# Substitutions in a minibinder against a Paenibacillaceae four helix bundle protein

The target is a four helix bundle protein from Paenibacillaceae.

Target sequence: MRKIRELQDRDVRKLVVYQKSLDLVKEISIIKEALPWREKNILGDQIWRSATSISGNISEGATQVFFAVYFKHLSSALGSCGETCTWLEILSQCGYIDKTTFDALYEKVIEIRRILLAIMKKILVEIQDEKEVA

Starting binder sequence: DDDDDDDDLSAVVEGTSEFETAFDNLDDAIESDPGMSEEEFLAAFRRFLRALRRLLRALGFSDDEIDEIDRAFFRYFERLWREGRRR

The two are predicted to dock like this:
């Protein structure tokens, strides 16, 4: 199957959604470092875990041979996007980030979420085509 | 309450968690029981299917898209189940 071979040879670093997720992680790292000492290991750890899980799941999914496992990892990345949005809202409402920073980062997460959903729907179309051949 | 494309964040977070758990539970059940009968497999798959469909609806997939995805997951887990029986 052409899709499976291409996934096995793929350099995940060239995926736009992966690059955007790493840019998000960089911004989260800056925010975490700027938190009050007490919060670095509480709220900072929570948002760090969810944000890095986005990148981790994209990477793991991109190397999968089977549709079902790829789809599962993309689903997990979507869940991590939602969690990251929650932590951003908490940080904003607690006054640890200002509205400009919140809006910019929230928009980045939503963009990543939309790209992930588009990939999930594209995979469905490709699998349907291969099912009819196979 | 449906005007904001972010209204379903909670449903998506819960749906992805439930789906991940259901996926791993079915995978583990098949792996741990090489003697699983066809009826046992179909019953376990139906339980997984409920979590899958709930997630897909929260993500906005159409009924036709959901049917296609259901079939793809059935083929995947049926293959694992048949491989386990050959041991």
């Amino acid at each position: 199957m052409r899709k499976i071979r291409e996934l096995q040879d793929r350099d995940v670093r060239k995926l736009v959604v992966y690059q955007k997720s790493l840019d998000l992680v960089k911004e989260i790292s800056i925010i975490k470092e700027a938190l009050p000492w007490r919060e670095k290991n509480i709220l900072g750890d929570q948002i760090w875990r969810s944000a890095t899980s986005i990148s981790g799941n994209i990477s793991e999914g991109a190397t999968q041979v089977f549709f079902a496992v790829y789809f599962k990892h993309l689903s997990s990345a979507l869940g991590s996007c939602g969690e990251t949005c929650t932590w951003l809202e908490i940080l904003s409402q607690c006054g640890y980030i200002d509205k400009t920073t919140f809006d910019a980062l929230y928009e980045k997460v939503i963009e990543i979420r939309r790209i992930l959903l588009a990939i999930m729907k594209k995979i469905l179309v490709e699998i349907q085509d291969e099912k009819e051949v196979a | 309450d449906d005007d904001d494309d972010d209204d379903d964040l909670s449903a998506v977070v819960e749906g992805t968690s439930e789906f991940e758990t259901a996926f791993d539970n079915l995978d583990d059940a098949i792996e741990s029981d090489p003697g699983m009968s066809e009826e046992e497999f179909l019953a376990a798959f139906r339980r997984f299917l409920r979590a899958l469909r709930r997630l897909l609806r929260a993500l906005g997939f159409s009924d036709d898209e959901i049917d296609e995805i259901d079939r793809a997951f059935f083929r995947y887990f049926e293959r694992l189940w048949r491989e386990g029986r050959r041991r």

All structures and effects on binding are computed rather than measured, and reflect how a structure prediction model judges each interface.

## Trial 1: E31R

E31R leaves predicted affinity essentially unchanged, so the starting design remains the running best. Neither glutamate nor arginine at this helix 1 position makes a lasting target contact, which probably explains why the charge reversal is tolerated.

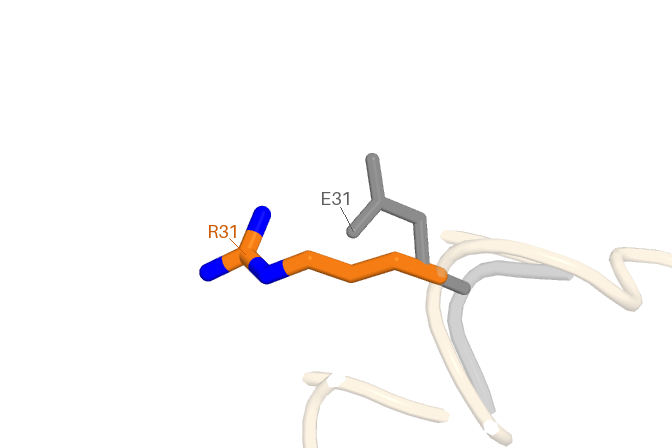
E31R, with the old side chain gray and the new one orange; target residues, blue in other close-ups, are too distant to appear. Each close-up shows one of several predicted models, with close polar atoms joined by dashes; the discussion ignores those that don't recur across predictions.

## Trial 2: D7L

With D7L, predicted affinity rises, and the variant becomes the running best. Asp7, in the binder's N-terminal loop, has no stable partner, whereas leucine lies against target Arg113. Binder Phe23 also gains contact with target Val69. Arginine has a nonpolar stem beneath its charged tip, and leucine may use it to anchor the loop.

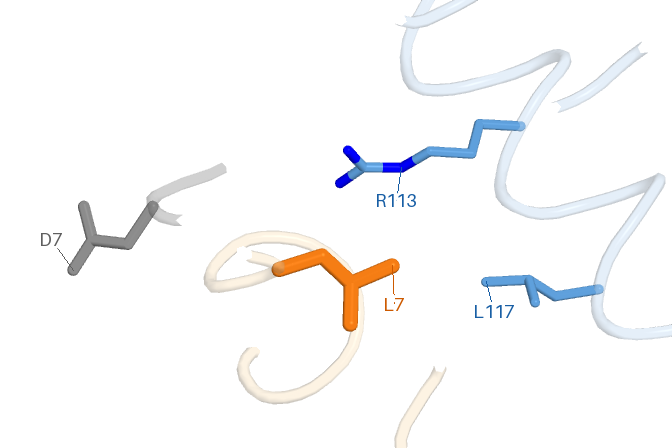
D7L near target Arg113 and Leu117, with the old binder overlaid on the new pose.

## Trial 3: T16S, A72E and F73H

Combining T16S, A72E and F73H lowers predicted affinity, and none is kept. In helix 1, Ser16 only grazes target Ser75 and Gly79, where threonine fits closely. In helix 3, Glu72 retains alanine's contacts with target Phe67 and Ile127 and adds Arg2, while binder His73 keeps target Ala68 and Phe71 but loses Phe67. Reduced nonpolar contact is a plausible cause, though this trial cannot separate the substitutions.

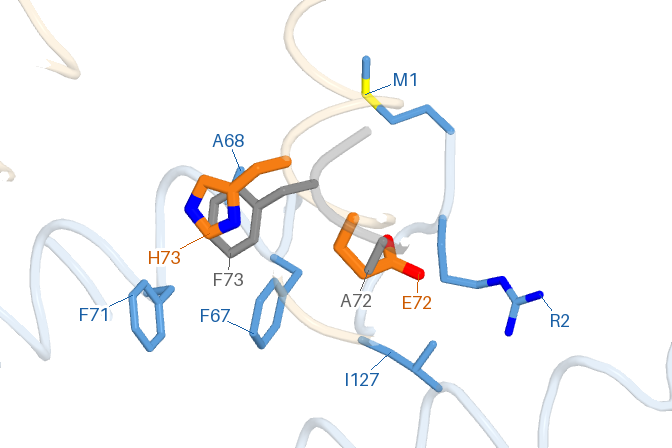
A72E and F73H with target Met1, Arg2, Phe67, Ala68, Phe71 and Ile127.

## Trial 4: F19T, F23H and L59F

F19T, F23H and L59F together make predicted affinity fall sharply and are discarded. In the running best, binder Phe19 covers target Phe71, Lys72 and Ser75; binder Phe23 covers target Ala68, Val69 and Lys72; and binder Leu59 meets target Leu78 and Leu117. The variant cannot be placed reliably, so its contacts are unknown. Smaller polar residues on helix 1, extra bulk on helix 2, or both may be responsible.

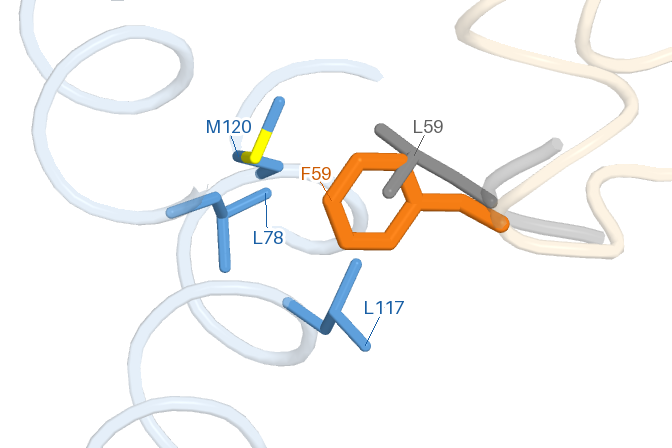
L59F near target Leu78, Leu117 and Met120, with the variant overlaid on the earlier design's pose.

## Trial 5: T16S

For T16S alone, predicted affinity is lower, and threonine stays. Contact with target Ser75 and Gly79 again becomes marginal, and new contacts from binder Val12 to target Leu78 and binder Leu59 to target Met120 do not compensate. Threonine's methyl group probably fills the shallow space over the small target residues.

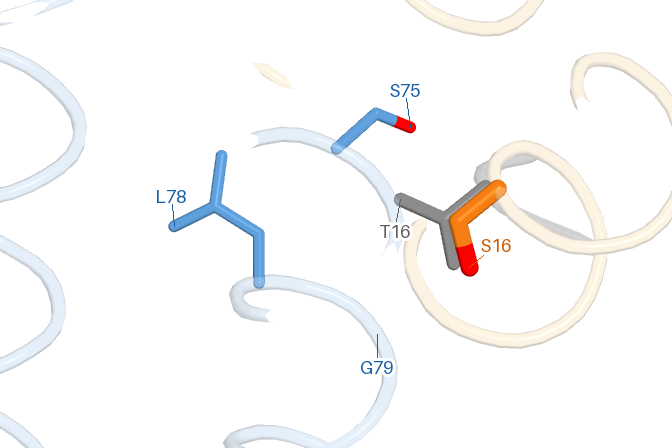
T16S beside target Ser75, Leu78 and Gly79.

## Trial 6: L9P

L9P has no clear effect on predicted affinity and is not adopted. Binder Leu9 rests against target Cys85, whereas proline merely brushes target Tyr106. The leucine contact appears dispensable, and the position lies at the start of helix 1, where proline is usually least disruptive.

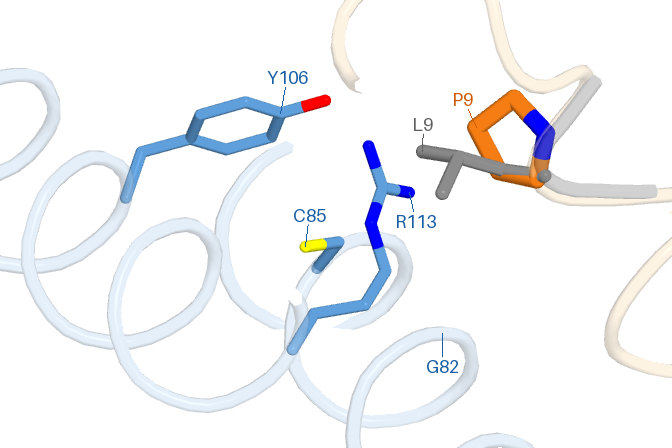
L9P with target Gly82, Cys85, Tyr106 and Arg113.

## Trial 7: L7V, L9F and A72G

With L7V, L9F and A72G, predicted affinity decreases, and the running best stands. The shorter Val7 loses target Arg113, Phe9 trades target Cys85 for Gly82 and Arg113, and binder Gly72 loses target Phe67 and scarcely reaches Ile127. Binder Leu56 and Glu65 also separate from target Phe71 and Leu124, respectively. A released loop and glycine's tendency to destabilize helices could each contribute.

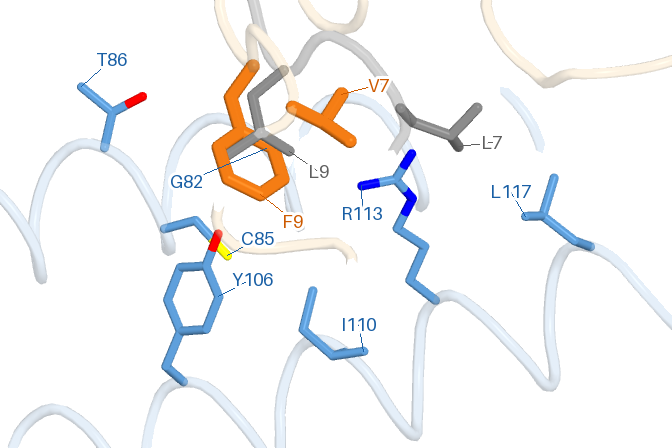
L9F and L7V with target residues including Gly82, Cys85 and Arg113.

## Trial 8: D4T, G60R and I69V

D4T, G60R and I69V increase predicted affinity, and all enter the running best. Binder Thr4 preserves a backbone hydrogen bond to target Arg113 but exchanges aspartate's salt bridge with target Arg114 for contact with Leu117. Arg60, in the loop after binder helix 2, lightly touches target Lys121, where glycine has no partner. In helix 3, Val69 keeps isoleucine's contacts with target Phe71 and Leu124 and adds Phe67.

Binder Phe61, Glu68 and Tyr76 gain target Phe71, Leu124 and Val69, respectively, while binder Phe23 loses target Val69 and binder Ala72 loses target Ile127. A better nonpolar fit may explain the gain, but no single substitution can be credited.

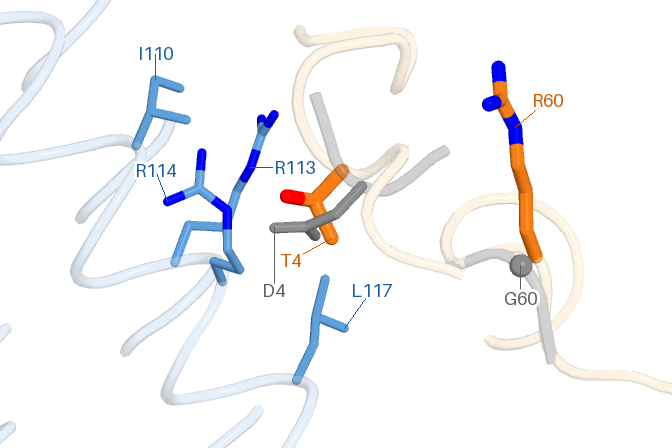
D4T and G60R, shown with target Ile110, Arg113, Arg114 and Leu117.

## Trial 9: T16S

On the updated running best, T16S again lowers predicted affinity and is dropped. Serine sits loosely over target Ser75 and Gly79, although binder Arg79 gains target Met1. The same result in a different background supports a role for threonine's methyl group.

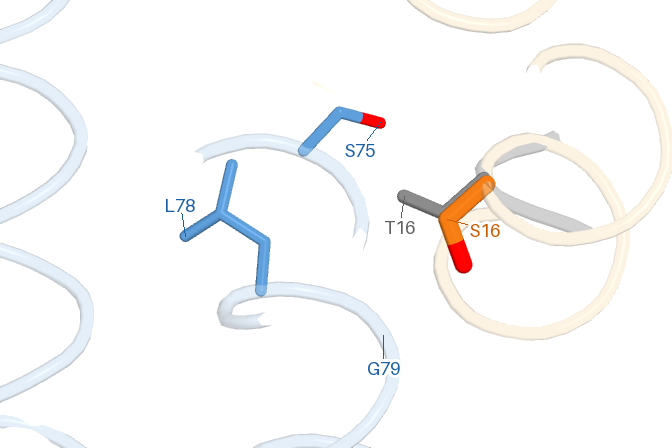
T16S with target Ser75, Leu78 and Gly79.

## Trial 10: F23L, L59M and R79F

After F23L, L59M and R79F, predicted affinity is much lower, and the set is rejected. Beforehand, binder Phe23 contacts target Ala68 and Lys72, binder Leu59 contacts target Leu78 and Leu117, and binder Arg79 contacts target Phe66. No dependable binding arrangement emerges afterward. All the replacements are hydrophobic, suggesting that nonpolar character alone is insufficient, but the cause remains unassigned.

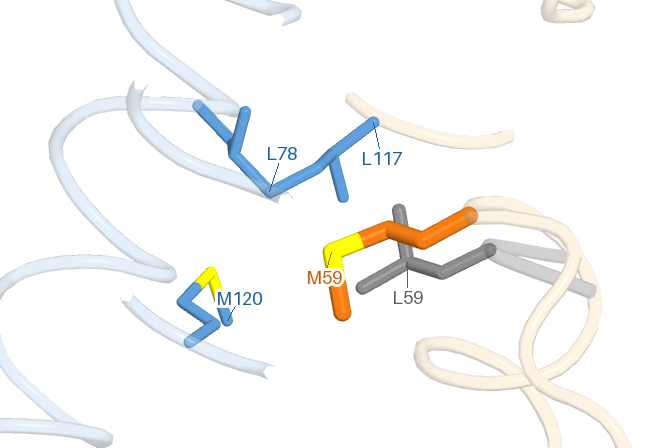
L59M with target Leu78, Leu117 and Met120.

## Trial 11: E20H

E20H causes a steep fall in predicted affinity, so glutamate is retained. Glu20, on binder helix 1, only skims target Lys72 and Ser76, and the variant's placement is uncertain. These light contacts do not explain so large an effect.

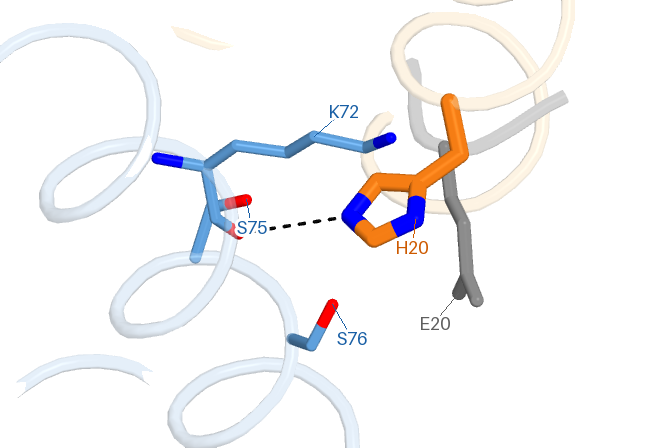
E20H near target Lys72, Ser75 and Ser76.

## Trial 12: V13A

With V13A, predicted affinity decreases greatly, and valine stays. Val13 on helix 1 sits against target Gly82. Alanine makes no persistent contact, and binder Leu9 loses that glycine too. Because glycine has no side chain, the binder probably must supply the volume that closes the gap between the helices.

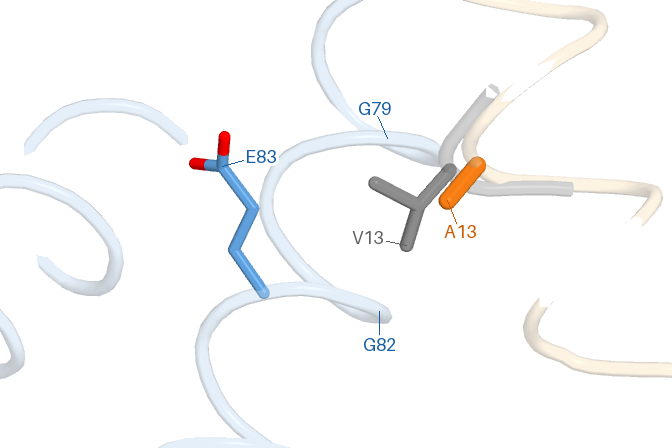
V13A opposite target Gly79, Gly82 and Glu83.

## Trial 13: F73L

F73L gives a far lower predicted affinity and is not kept. Binder Phe73 spans target Phe67, Ala68 and Phe71, whereas leucine reaches only Ala68. Binder Ala72 regains target Ile127, but binder Glu68 loses target Leu124. Since leucine is also hydrophobic, the ring's reach and its fit against the target's aromatic residues seem to be what matters.

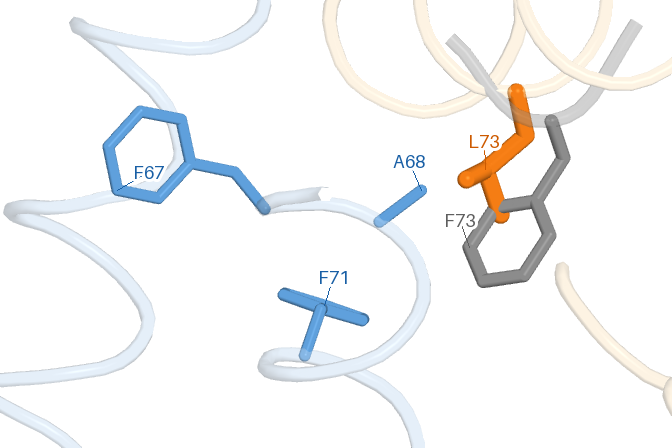
F73L with target Phe67, Ala68 and Phe71.

## Trial 14: L59F

When L59F is made alone, predicted affinity falls sharply, and leucine remains. Phenylalanine keeps the contacts with target Leu78 and Leu117 and adds Met120, so lost contacts do not account for the result. The larger, stiffer ring may fit this site poorly. This substitution could suffice to explain trial 4, without showing that the others there are harmless.

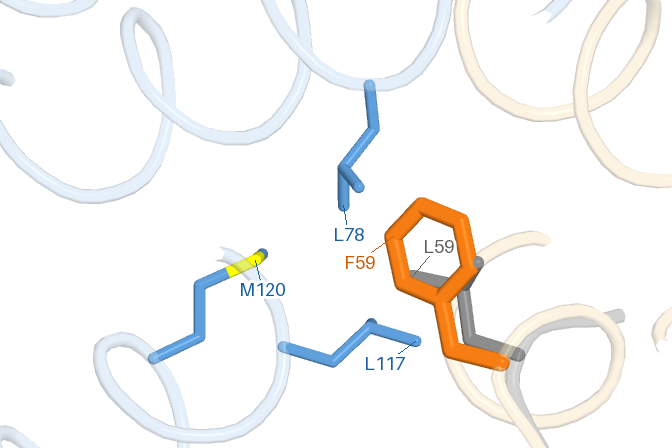
L59F against target Leu78, Leu117 and Met120.

## Trial 15: A72E

A72E alone leaves predicted affinity about level and is not carried forward. Alanine contacts target Phe67, and glutamate adds Ile127 and a salt bridge to target Arg2. The cost of stripping water from the charges may offset their attraction. Although the background differs, this suggests that A72E is not the main cause of the decrease in trial 3.

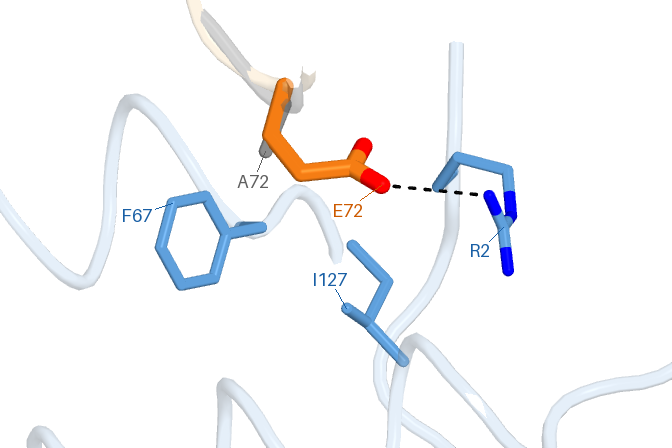
A72E with target Arg2, Phe67 and Ile127.

## Trial 16: L55W, A72Y and Y76M

L55W, A72Y and Y76M produce a large decrease in predicted affinity and are discarded. In the running best, binder Leu55 on helix 2 just reaches target Phe71 and Ser75, binder Ala72 meets target Phe67, and binder Tyr76 lies across target Phe66, Ala68 and Val69. The variant's modelled position is too uncertain to assign contacts. Crowding by the new rings and loss of the Tyr76 ring are both possible causes.

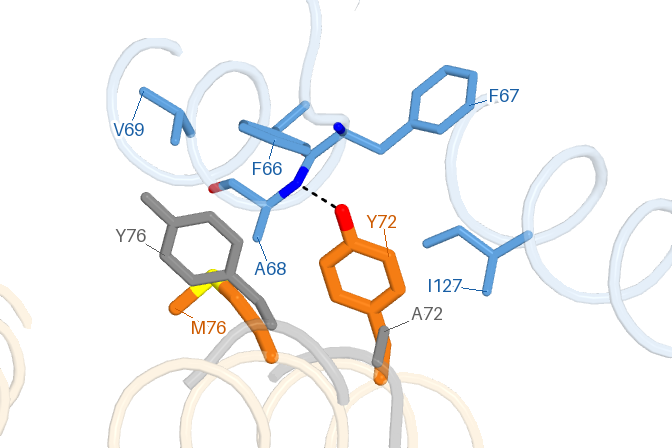
A72Y and Y76M with target Phe66, Phe67, Ala68, Val69 and Ile127.

## Trial 17: L9I, E20R and R79M

With L9I, E20R and R79M, predicted affinity holds steady, and the running best is unchanged. Binder Ile9 keeps target Gly82 and Cys85 and adds Tyr106. Binder Arg20, like glutamate, grazes target Lys72 and Ser76, and binder Met79 preserves the contact with target Phe66. Tolerance of arginine here argues against lost negative charge as the sole explanation for E20H, though the accompanying substitutions could mask a cost.

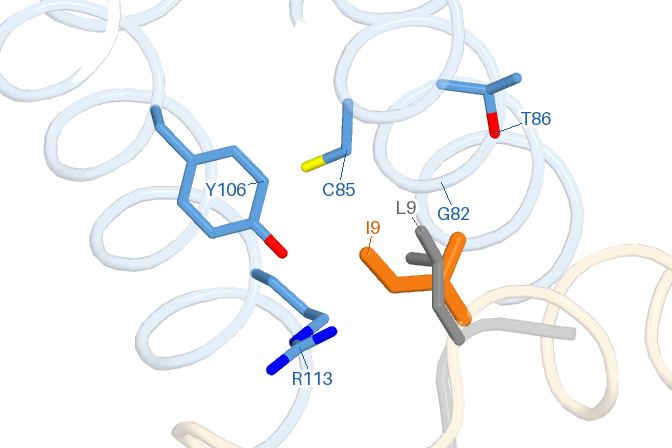
L9I with target Gly82, Cys85, Thr86, Tyr106 and Arg113.

## Trial 18: T16H

For T16H, predicted affinity is far lower, and threonine is retained. Histidine maintains contact with target Ser75 and Gly79, adds Ser76, and hydrogen bonds to the Ser75 backbone. However, binder Phe19 and Phe61 both lose target Phe71, amid smaller shifts around target Leu124 and Ile127. Taken with T16S, this suggests a narrow size window: serine underfills the site, while histidine may displace neighboring parts of the interface.

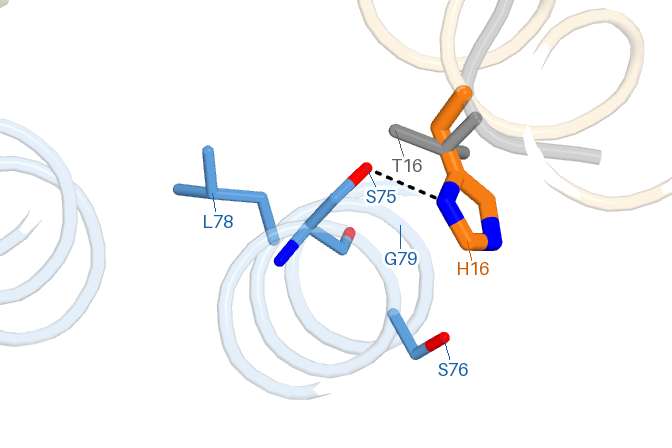
T16H beside target Ser75, Ser76, Leu78 and Gly79.

## Final design: D4T, D7L, G60R and I69V

The overall best design comes from trial 8 and carries D4T, D7L, G60R and I69V. Its predicted affinity is far higher than that of the starting design, and its interface is modelled with confidence.

Final binder sequence: DDDTDDLDLSAVVEGTSEFETAFDNLDDAIESDPGMSEEEFLAAFRRFLRALRRLLRALRFSDDEIDEVDRAFFRYFERLWREGRRR

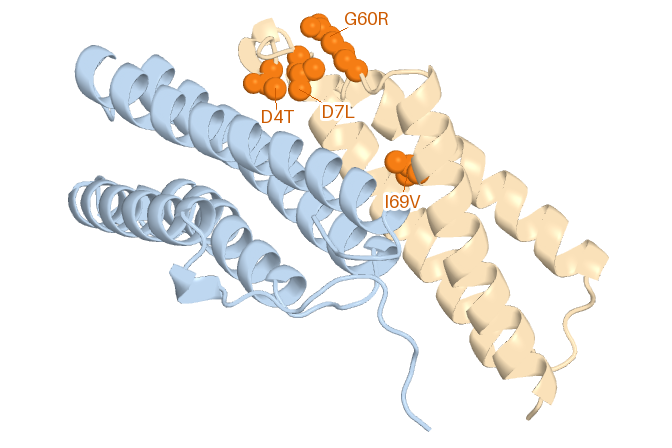
The final complex, with the target pale blue, the binder pale orange and the side chains changed by D4T, D7L, G60R and I69V as orange spheres.

## What the target wants from a binder

The predictions favor closely sized, largely nonpolar side chains. On the binder, these are Val13 over target Gly82, Thr16 over target Ser75 and Gly79, Leu59 against target Leu78 and Leu117, and aromatic Phe73 against target Phe67 and Phe71. Leucine at binder position 7 suits target Arg113 better than aspartate does. Binder Thr4, Arg60 and Val69 are favored as a group. The binder's aromatic Phe19, Phe23 and Tyr76 also appear worth keeping, although they are changed only in combinations.

Binder positions 9 and 31 allow some variation, and position 72 accepts glutamate without benefit. The predictions disfavor smaller side chains at binder positions 13 and 16, histidine at 16 or 20, phenylalanine at 59 and leucine at 73, even where the replacement adds a contact or a hydrogen bond.